# Designing an antibody Fv against a bacterial heavy-metal-associated domain-containing protein

Target sequence: MTTTTITIQGMHCDGCAQRLKQVLEREPGVERAEVSLVGGEARVTHDSQTTTSRLRQAIERAGYEAPSAT

Starting Fv, numbered sequentially along each chain: VH: QVQLQQSGDDLVKPGASVKLSCKASGYTFTKHFIDWIKQRPGQGLEWIGRIFPKYGETYYNEIFKGKATLTVDISSSTAYIQLSSLSSEDSAVYFCARAGRLDGPTVYWGQGTSVTVSS VL: DIQMTQSPASLSASVGETVTITCRTSGDILFFLAWYQQKQGKSPQLLVYNANNLADGVPSRFSGSGSVTQYTLKISSLQPEDFGNYYCQHNGDLSSTFGGGTKVEIK

Modelled complex:
């Protein structure tokens, strides 16, 4: 299991963070996602089925920007 | 500001196909889903499907699979819906709309295109 | 998949009355419900977003409320321009669902 931290821009409500958590947790290989409105980031615990690129694309489809990941 | 301009109304024969367009302006076309919605005369709003222009990914209401095909042309910021094997049940107004963010409403709607399938 | 049940399907009311329209959902939608008004021959117009936020230019006689699986649009002191059709919408991550609609008619 690896934890990837992804910066999120454009997210402005607590409900947004909770919904994005659900979106990320449905991605194949994701065990858990913790989405912080205040921190502007997601911390995603996942296996090798999950790529940073797929996580960023899921965030983009949700209407936010994901400019960086570590 | 954000504008979705739809193609003109069509009168078509049963069994034919029609392709409707939705030209977007005033925002970054690739960053938002475009939704298509059907409304038969005197009836409610029926979601057909959506397309994410950046990746070309499509999602359909199951009842429109095989009926509707969604595409985009990024260079012209235009979304398309093709309706195949037309019948009287396909006579409706078709709206395009820019979907909100994951949690957001659908704020920006095209003016609608009326398709009439001649009896 | 979120299913949406909007009620009533129609109602009759007089100018000046207060009416409510309800949208029930099959699962928790976290306040991500919108209300639209549609006049005949026109595109839907946003009234309320995120359950209880008025869209720009919408009169304060419109209000939304609710949580989890039950949401309500209230129209206080109906005006002649308020007669028409109303729809709720939930926007999911890959799909969207509209309520069946409510026709508000003059009594």

All structures and outcomes here are computed, not measured in the lab.

## Round 1: VH I34->M, VL G92->D

VH I34 in CDR-H1 makes no stable contact, and VL G92 in CDR-L3 only grazes target R19. Engineered into the starting design, the swaps tighten predicted binding, and this variant becomes the reference.

VH M34 stays off the target, while VL D92 brushes target R19 and R26. An acid plausibly suits these helical arginines, though either swap could be responsible.

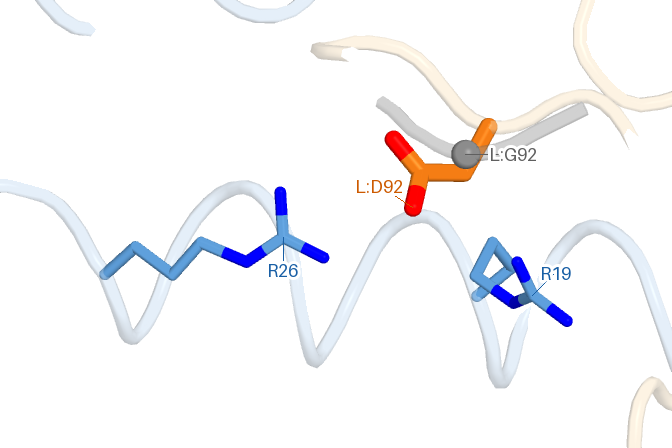
VL G92->D with target R19 and R26; close-ups show old side chains gray, new ones orange and target residues blue. Here and below, any dashes link polar atoms that lie close in one sampled model; the text follows the consensus of the predictions, so the two can differ.

## Round 2: VH D103->G, VL N91->V

VH D103 in CDR-H3 hydrogen-bonds to the backbone of target H12 and rests against C16 and Y64. VL N91 grazes target R19. Introducing the swaps leaves predicted affinity about unchanged, so the reference stands.

VH G103 keeps only glancing contacts and VL V91 none. VH L102 gains a backbone hydrogen bond to target Y64, which may compensate.

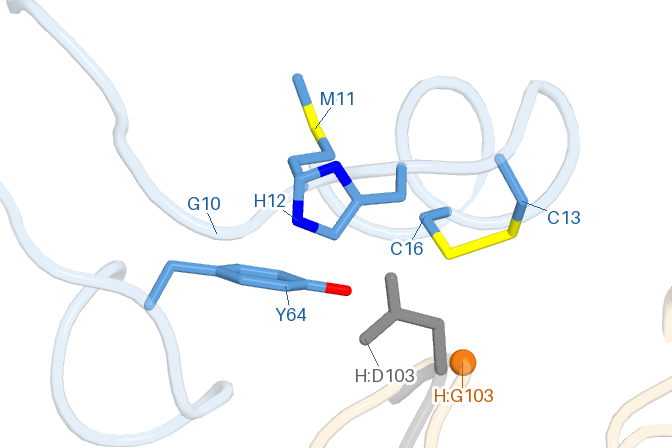
VH D103->G with target H12, C13, C16 and Y64.

## Round 3: VH Y55->E, VH L102->K

VH Y55 in CDR-H2 lies against target Q57 and hydrogen-bonds to E60. VH L102 contacts target R19, A62 and Y64, with a backbone hydrogen bond to A62. For this variant, predicted affinity falls sharply, and it is dropped.

No reliable pose emerges. Like charges may contribute, since the glutamate would sit near target E60 and the lysine near R19.

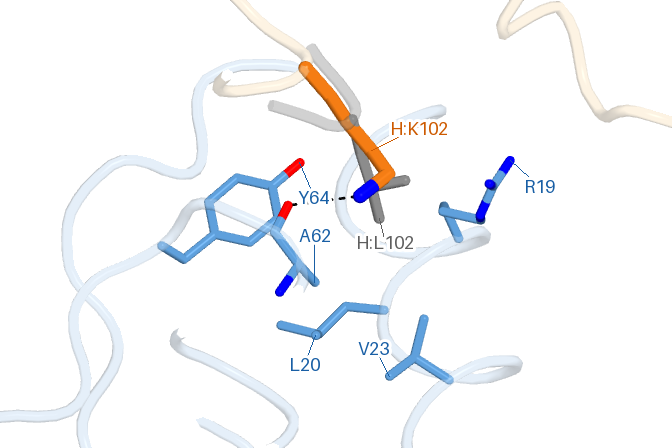
VH L102->K with target R19, V23, A62 and Y64.

## Round 4: VH L102->N, VL D28->R

VH L102 sits against target R19, A62 and Y64, while VL D28 in CDR-L1 has no lasting contact. Within the binder, these changes scarcely alter predicted affinity, and the reference is kept.

VH N102 touches and hydrogen-bonds to target R19 and Y64, perhaps offsetting the lost A62 contacts. VL R28 stays off the target.

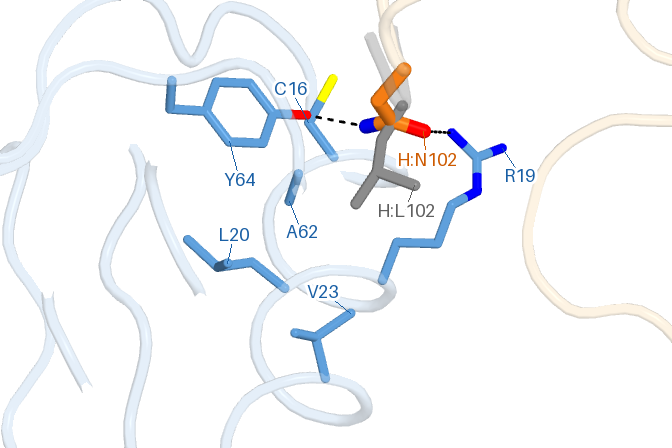
VH L102->N with target R19, A62 and Y64.

## Round 5: VH Y59->L, VH L102->I

VH Y59 grazes target R61, and VH L102 spans target R19, A62 and Y64. The swaps are predicted to destabilize the complex and are not kept.

VH L59 loses contact, and VH I102 touches only target A62. Leucine and asparagine both branch farther from the backbone than isoleucine, so shape may matter more here than hydrophobicity.

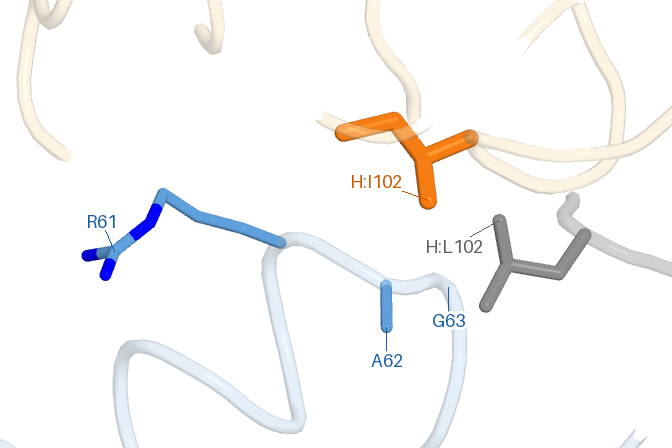
VH L102->I with target R61, A62 and G63, the old binder laid onto the new pose.

## Round 6: VH Y55->K, VL D93->Y

VH Y55 engages target Q57 and E60. VL D93 lies against target V23 and forms a salt bridge with R26. With both swaps applied, expected binding is greatly reduced, and the reference stands.

The pose is too uncertain to read. Lysine could in principle pair with target E60, but that apparently does not make up for losing the tyrosine and the VL acid together.

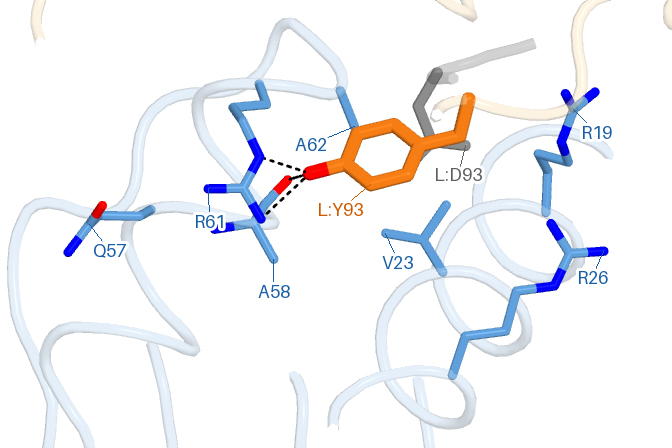
VL D93->Y with target R19, V23, R26 and R61.

## Round 7: VH F33->A, VH V107->G

VH F33 in CDR-H1 rests against target R61, and VH V107 in CDR-H3 has no stable contact. Engineered into the reference, the swaps tighten predicted binding greatly, making this the new reference.

Neither new residue holds the target, but contacts shift elsewhere. VL D92 and D93 now form salt bridges with target R19, VL L94 meets R61, and VH D103 reaches C13 and trades its H12 hydrogen bond for one to Y64. Smaller side chains may let the loops settle differently, though neither swap can be credited alone.

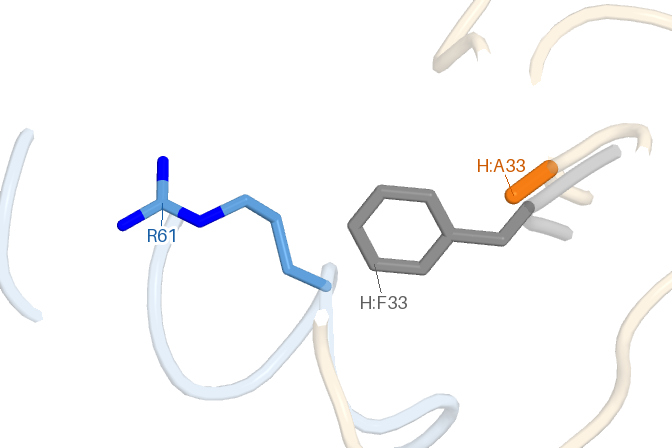
VH F33->A with target R61.

## Round 8: VH E57->W, VL L94->Y

VH E57 forms a salt bridge with target R61, which VL L94 also touches. Introducing the two aromatics sharply decreases predicted affinity, so they are discarded.

VH W57 lies against target Q57 and R61, while VL Y94 only skims R26 and R61. VL D93 loses its bridge to target R19, although VL D92 gains one to R26. Added bulk seems a poor substitute for an acid beside target R61.

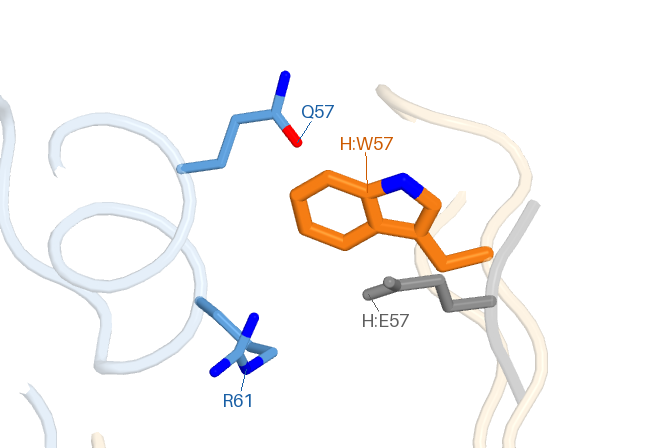
VH E57->W with target Q57 and R61.

## Round 9: VH R101->H, VL D92->W

VH R101 lies along target loop residues G63 and Y64, and VL D92 pairs with target R19. For this variant, predicted affinity falls steeply, and the reference is unchanged.

There is no dependable pose. Histidine lacks arginine's reach and tryptophan cannot form a salt bridge, so either could be the cause.

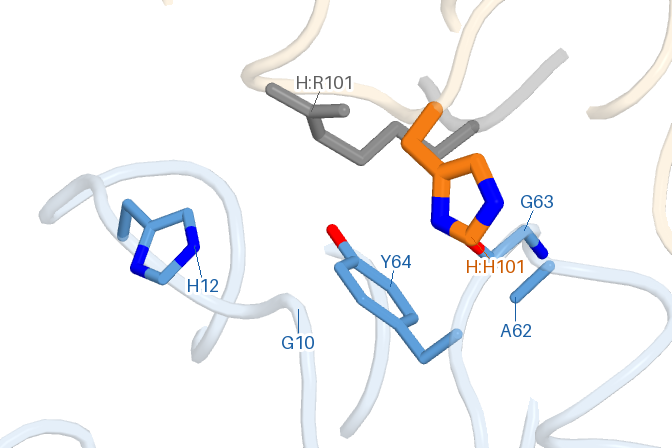
VH R101->H with target G10, G63 and Y64.

## Round 10: VH G104->S, VL L33->Q

Neither VH G104 in CDR-H3 nor VL L33 in CDR-L1 has a stable target contact. Within the binder, these changes greatly decrease predicted affinity and are dropped.

The new residues also stay off the target, yet VH D103 loses target C13 and its Y64 hydrogen bond, and VL L30 loses Q18. The effect is probably indirect, through altered loop shape.

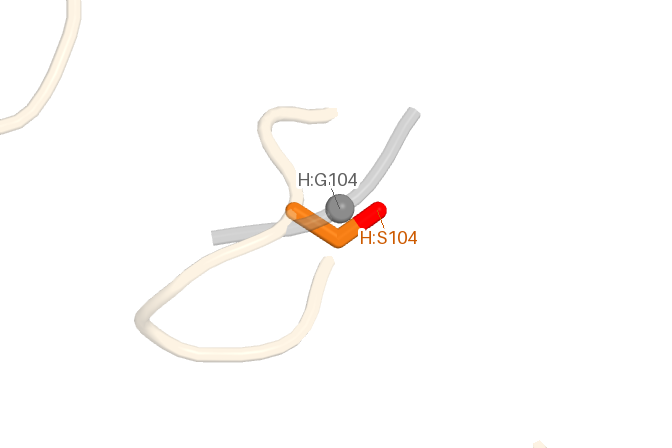
VH G104->S, with no target residue close enough to draw.

## Round 11: VH R101->L, VL F32->M

VH R101 contacts target G63 and Y64, and VL F32 covers target G15, C16 and R19. The pair is predicted to destabilize the complex, so the reference stands.

VH L101 shifts to target A62, making a backbone hydrogen bond there. VL M32 keeps only target R19, which VH L102 loses. A flat ring probably covers this helix better than a flexible chain, though the shorter VH residue may share the blame.

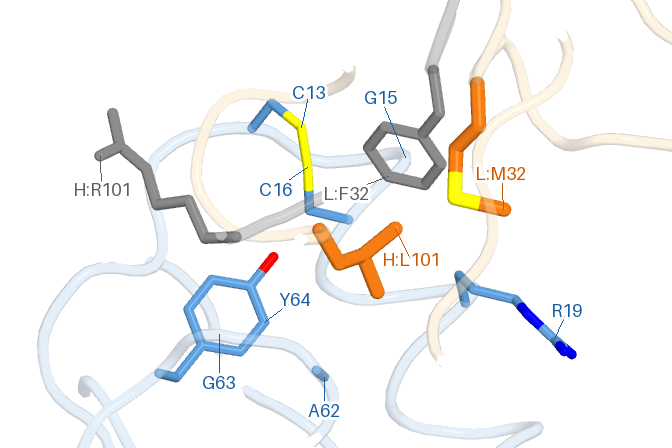
VH R101->L and VL F32->M with target G15, C16, R19, A62, G63 and Y64.

## Round 12: VH Y55->F, VH E57->P

VH Y55 touches target Q57 and hydrogen-bonds to E60, while VH E57 pairs with target R61. With these swaps applied, expected binding is much reduced, and neither is kept.

VH F55 still meets target Q57 but has no hydroxyl for E60. VH P57 loses contact, and VL D93 loses its bridge to target R19. The missing polar links likely matter, and proline may also distort CDR-H2.

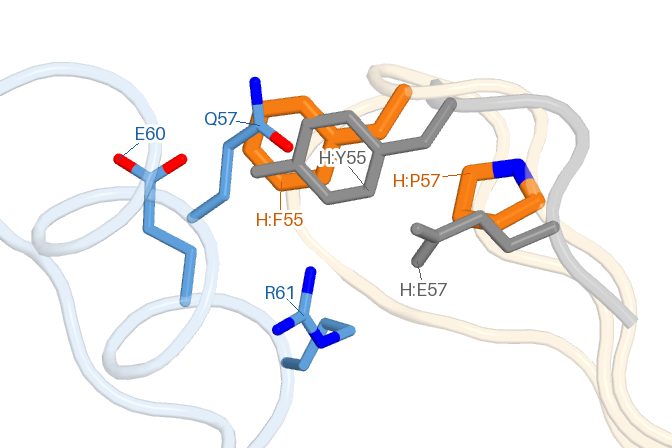
VH Y55->F and VH E57->P with target Q57, E60 and R61.

## Round 13: VH G107->V, VL D92->G

Both swaps restore starting residues. VH G107 has no stable contact, and VL D92 pairs with target R19. Engineered into the reference, they loosen predicted binding greatly and are discarded.

Neither restored residue holds the target. Both VL salt bridges to target R19 disappear, as does the VH D103 contact with C13. VH A33 is still present, so it seems insufficient to sustain the round 7 gain.

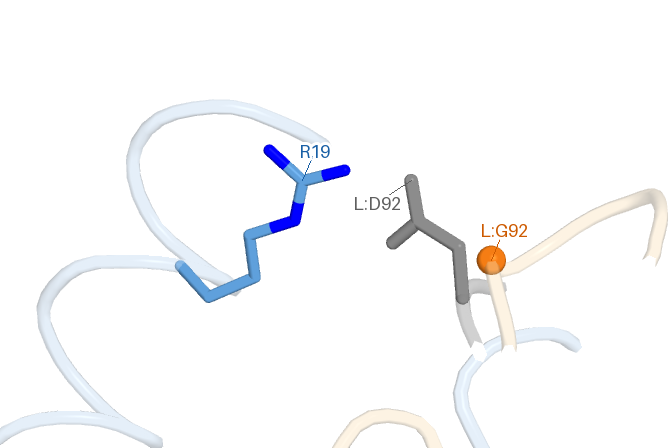
VL D92->G with target R19.

## Round 14: VH F52->M, VL D92->L

VH F52 in CDR-H2 rests against target R61, and VL D92 pairs with target R19. Introducing these swaps sharply decreases predicted affinity, leaving the reference in place.

No trustworthy pose results. The variant gives up a ring beside one target arginine and a negative charge beside another, and either loss could be costly.

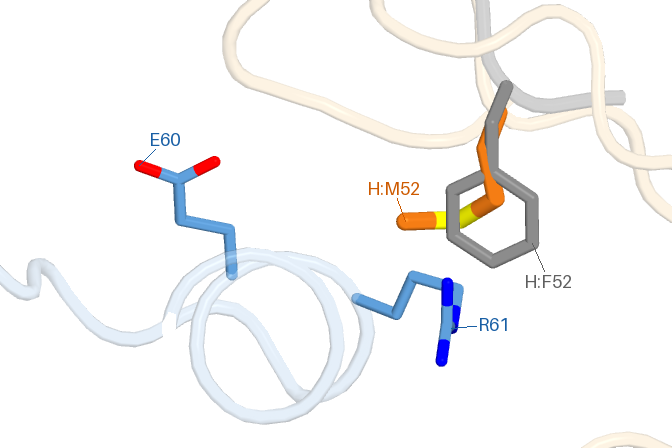
VH F52->M with target E60 and R61, the variant laid onto the earlier design's pose.

## Round 15: VL D92->G, VL D93->Y

Both aspartates form salt bridges with target R19, and VL D93 also pairs with R26 and touches V23 and A62. For this variant, predicted affinity falls steeply, and it is dropped.

VL G92 merely grazes target R19. VL Y93 lies against target V23, A58, R61 and A62, hydrogen-bonding to R61 and the A58 backbone, while VH contacts with C13 and Y64 are lost. The new contacts apparently cannot replace charge pairing.

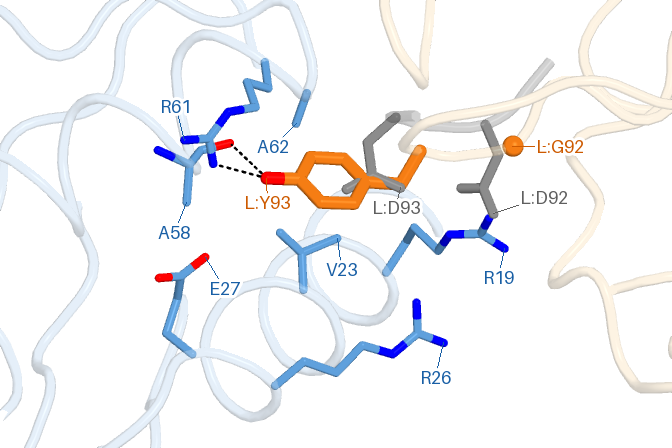
VL D92->G and VL D93->Y with target R19, V23, R26, A58, R61 and A62.

## What this target wants

The best design comes from round 7 and carries VH F33->A, I34->M and V107->G with VL G92->D. Its modelled interface is confident, and its predicted binding is far stronger than at the start.

Final Fv: VH: QVQLQQSGDDLVKPGASVKLSCKASGYTFTKHAMDWIKQRPGQGLEWIGRIFPKYGETYYNEIFKGKATLTVDISSSTAYIQLSSLSSEDSAVYFCARAGRLDGPTGYWGQGTSVTVSS VL: DIQMTQSPASLSASVGETVTITCRTSGDILFFLAWYQQKQGKSPQLLVYNANNLADGVPSRFSGSGSVTQYTLKISSLQPEDFGNYYCQHNDDLSSTFGGGTKVEIK

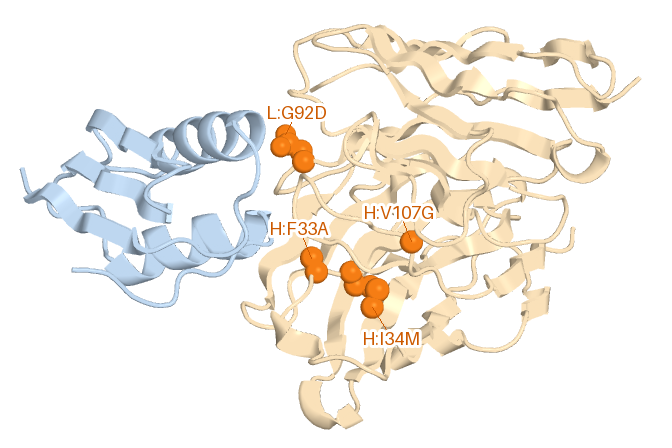
The final complex, target pale blue and binder pale orange, with side chains that differ from the start as orange spheres.

Because swaps came in pairs, preferences at single positions are inferences. The predictions favor acids facing the target's arginines: VL D92 and D93 at R19 and R26, and VH E57 at R61. They favor rings at VL F32, over target G15, C16 and R19, and at VH F52, against target R61. Target E60 suits the hydroxyl of VH Y55, alongside a salt bridge from VH K54, which was never varied.

Along target G63 and Y64, the predictions favor the long arginine at VH 101. VH 102 appears to accept leucine or asparagine, and VH 103 aspartate or glycine, though both were varied only before round 7. Small residues at VH 33 and 107 are favored together.

The predictions argue against removing the interface acids, placing a charge at VH 55, putting lysine or isoleucine at VH 102, or disturbing VH G104 and VL L33 together, even though neither holds the target directly.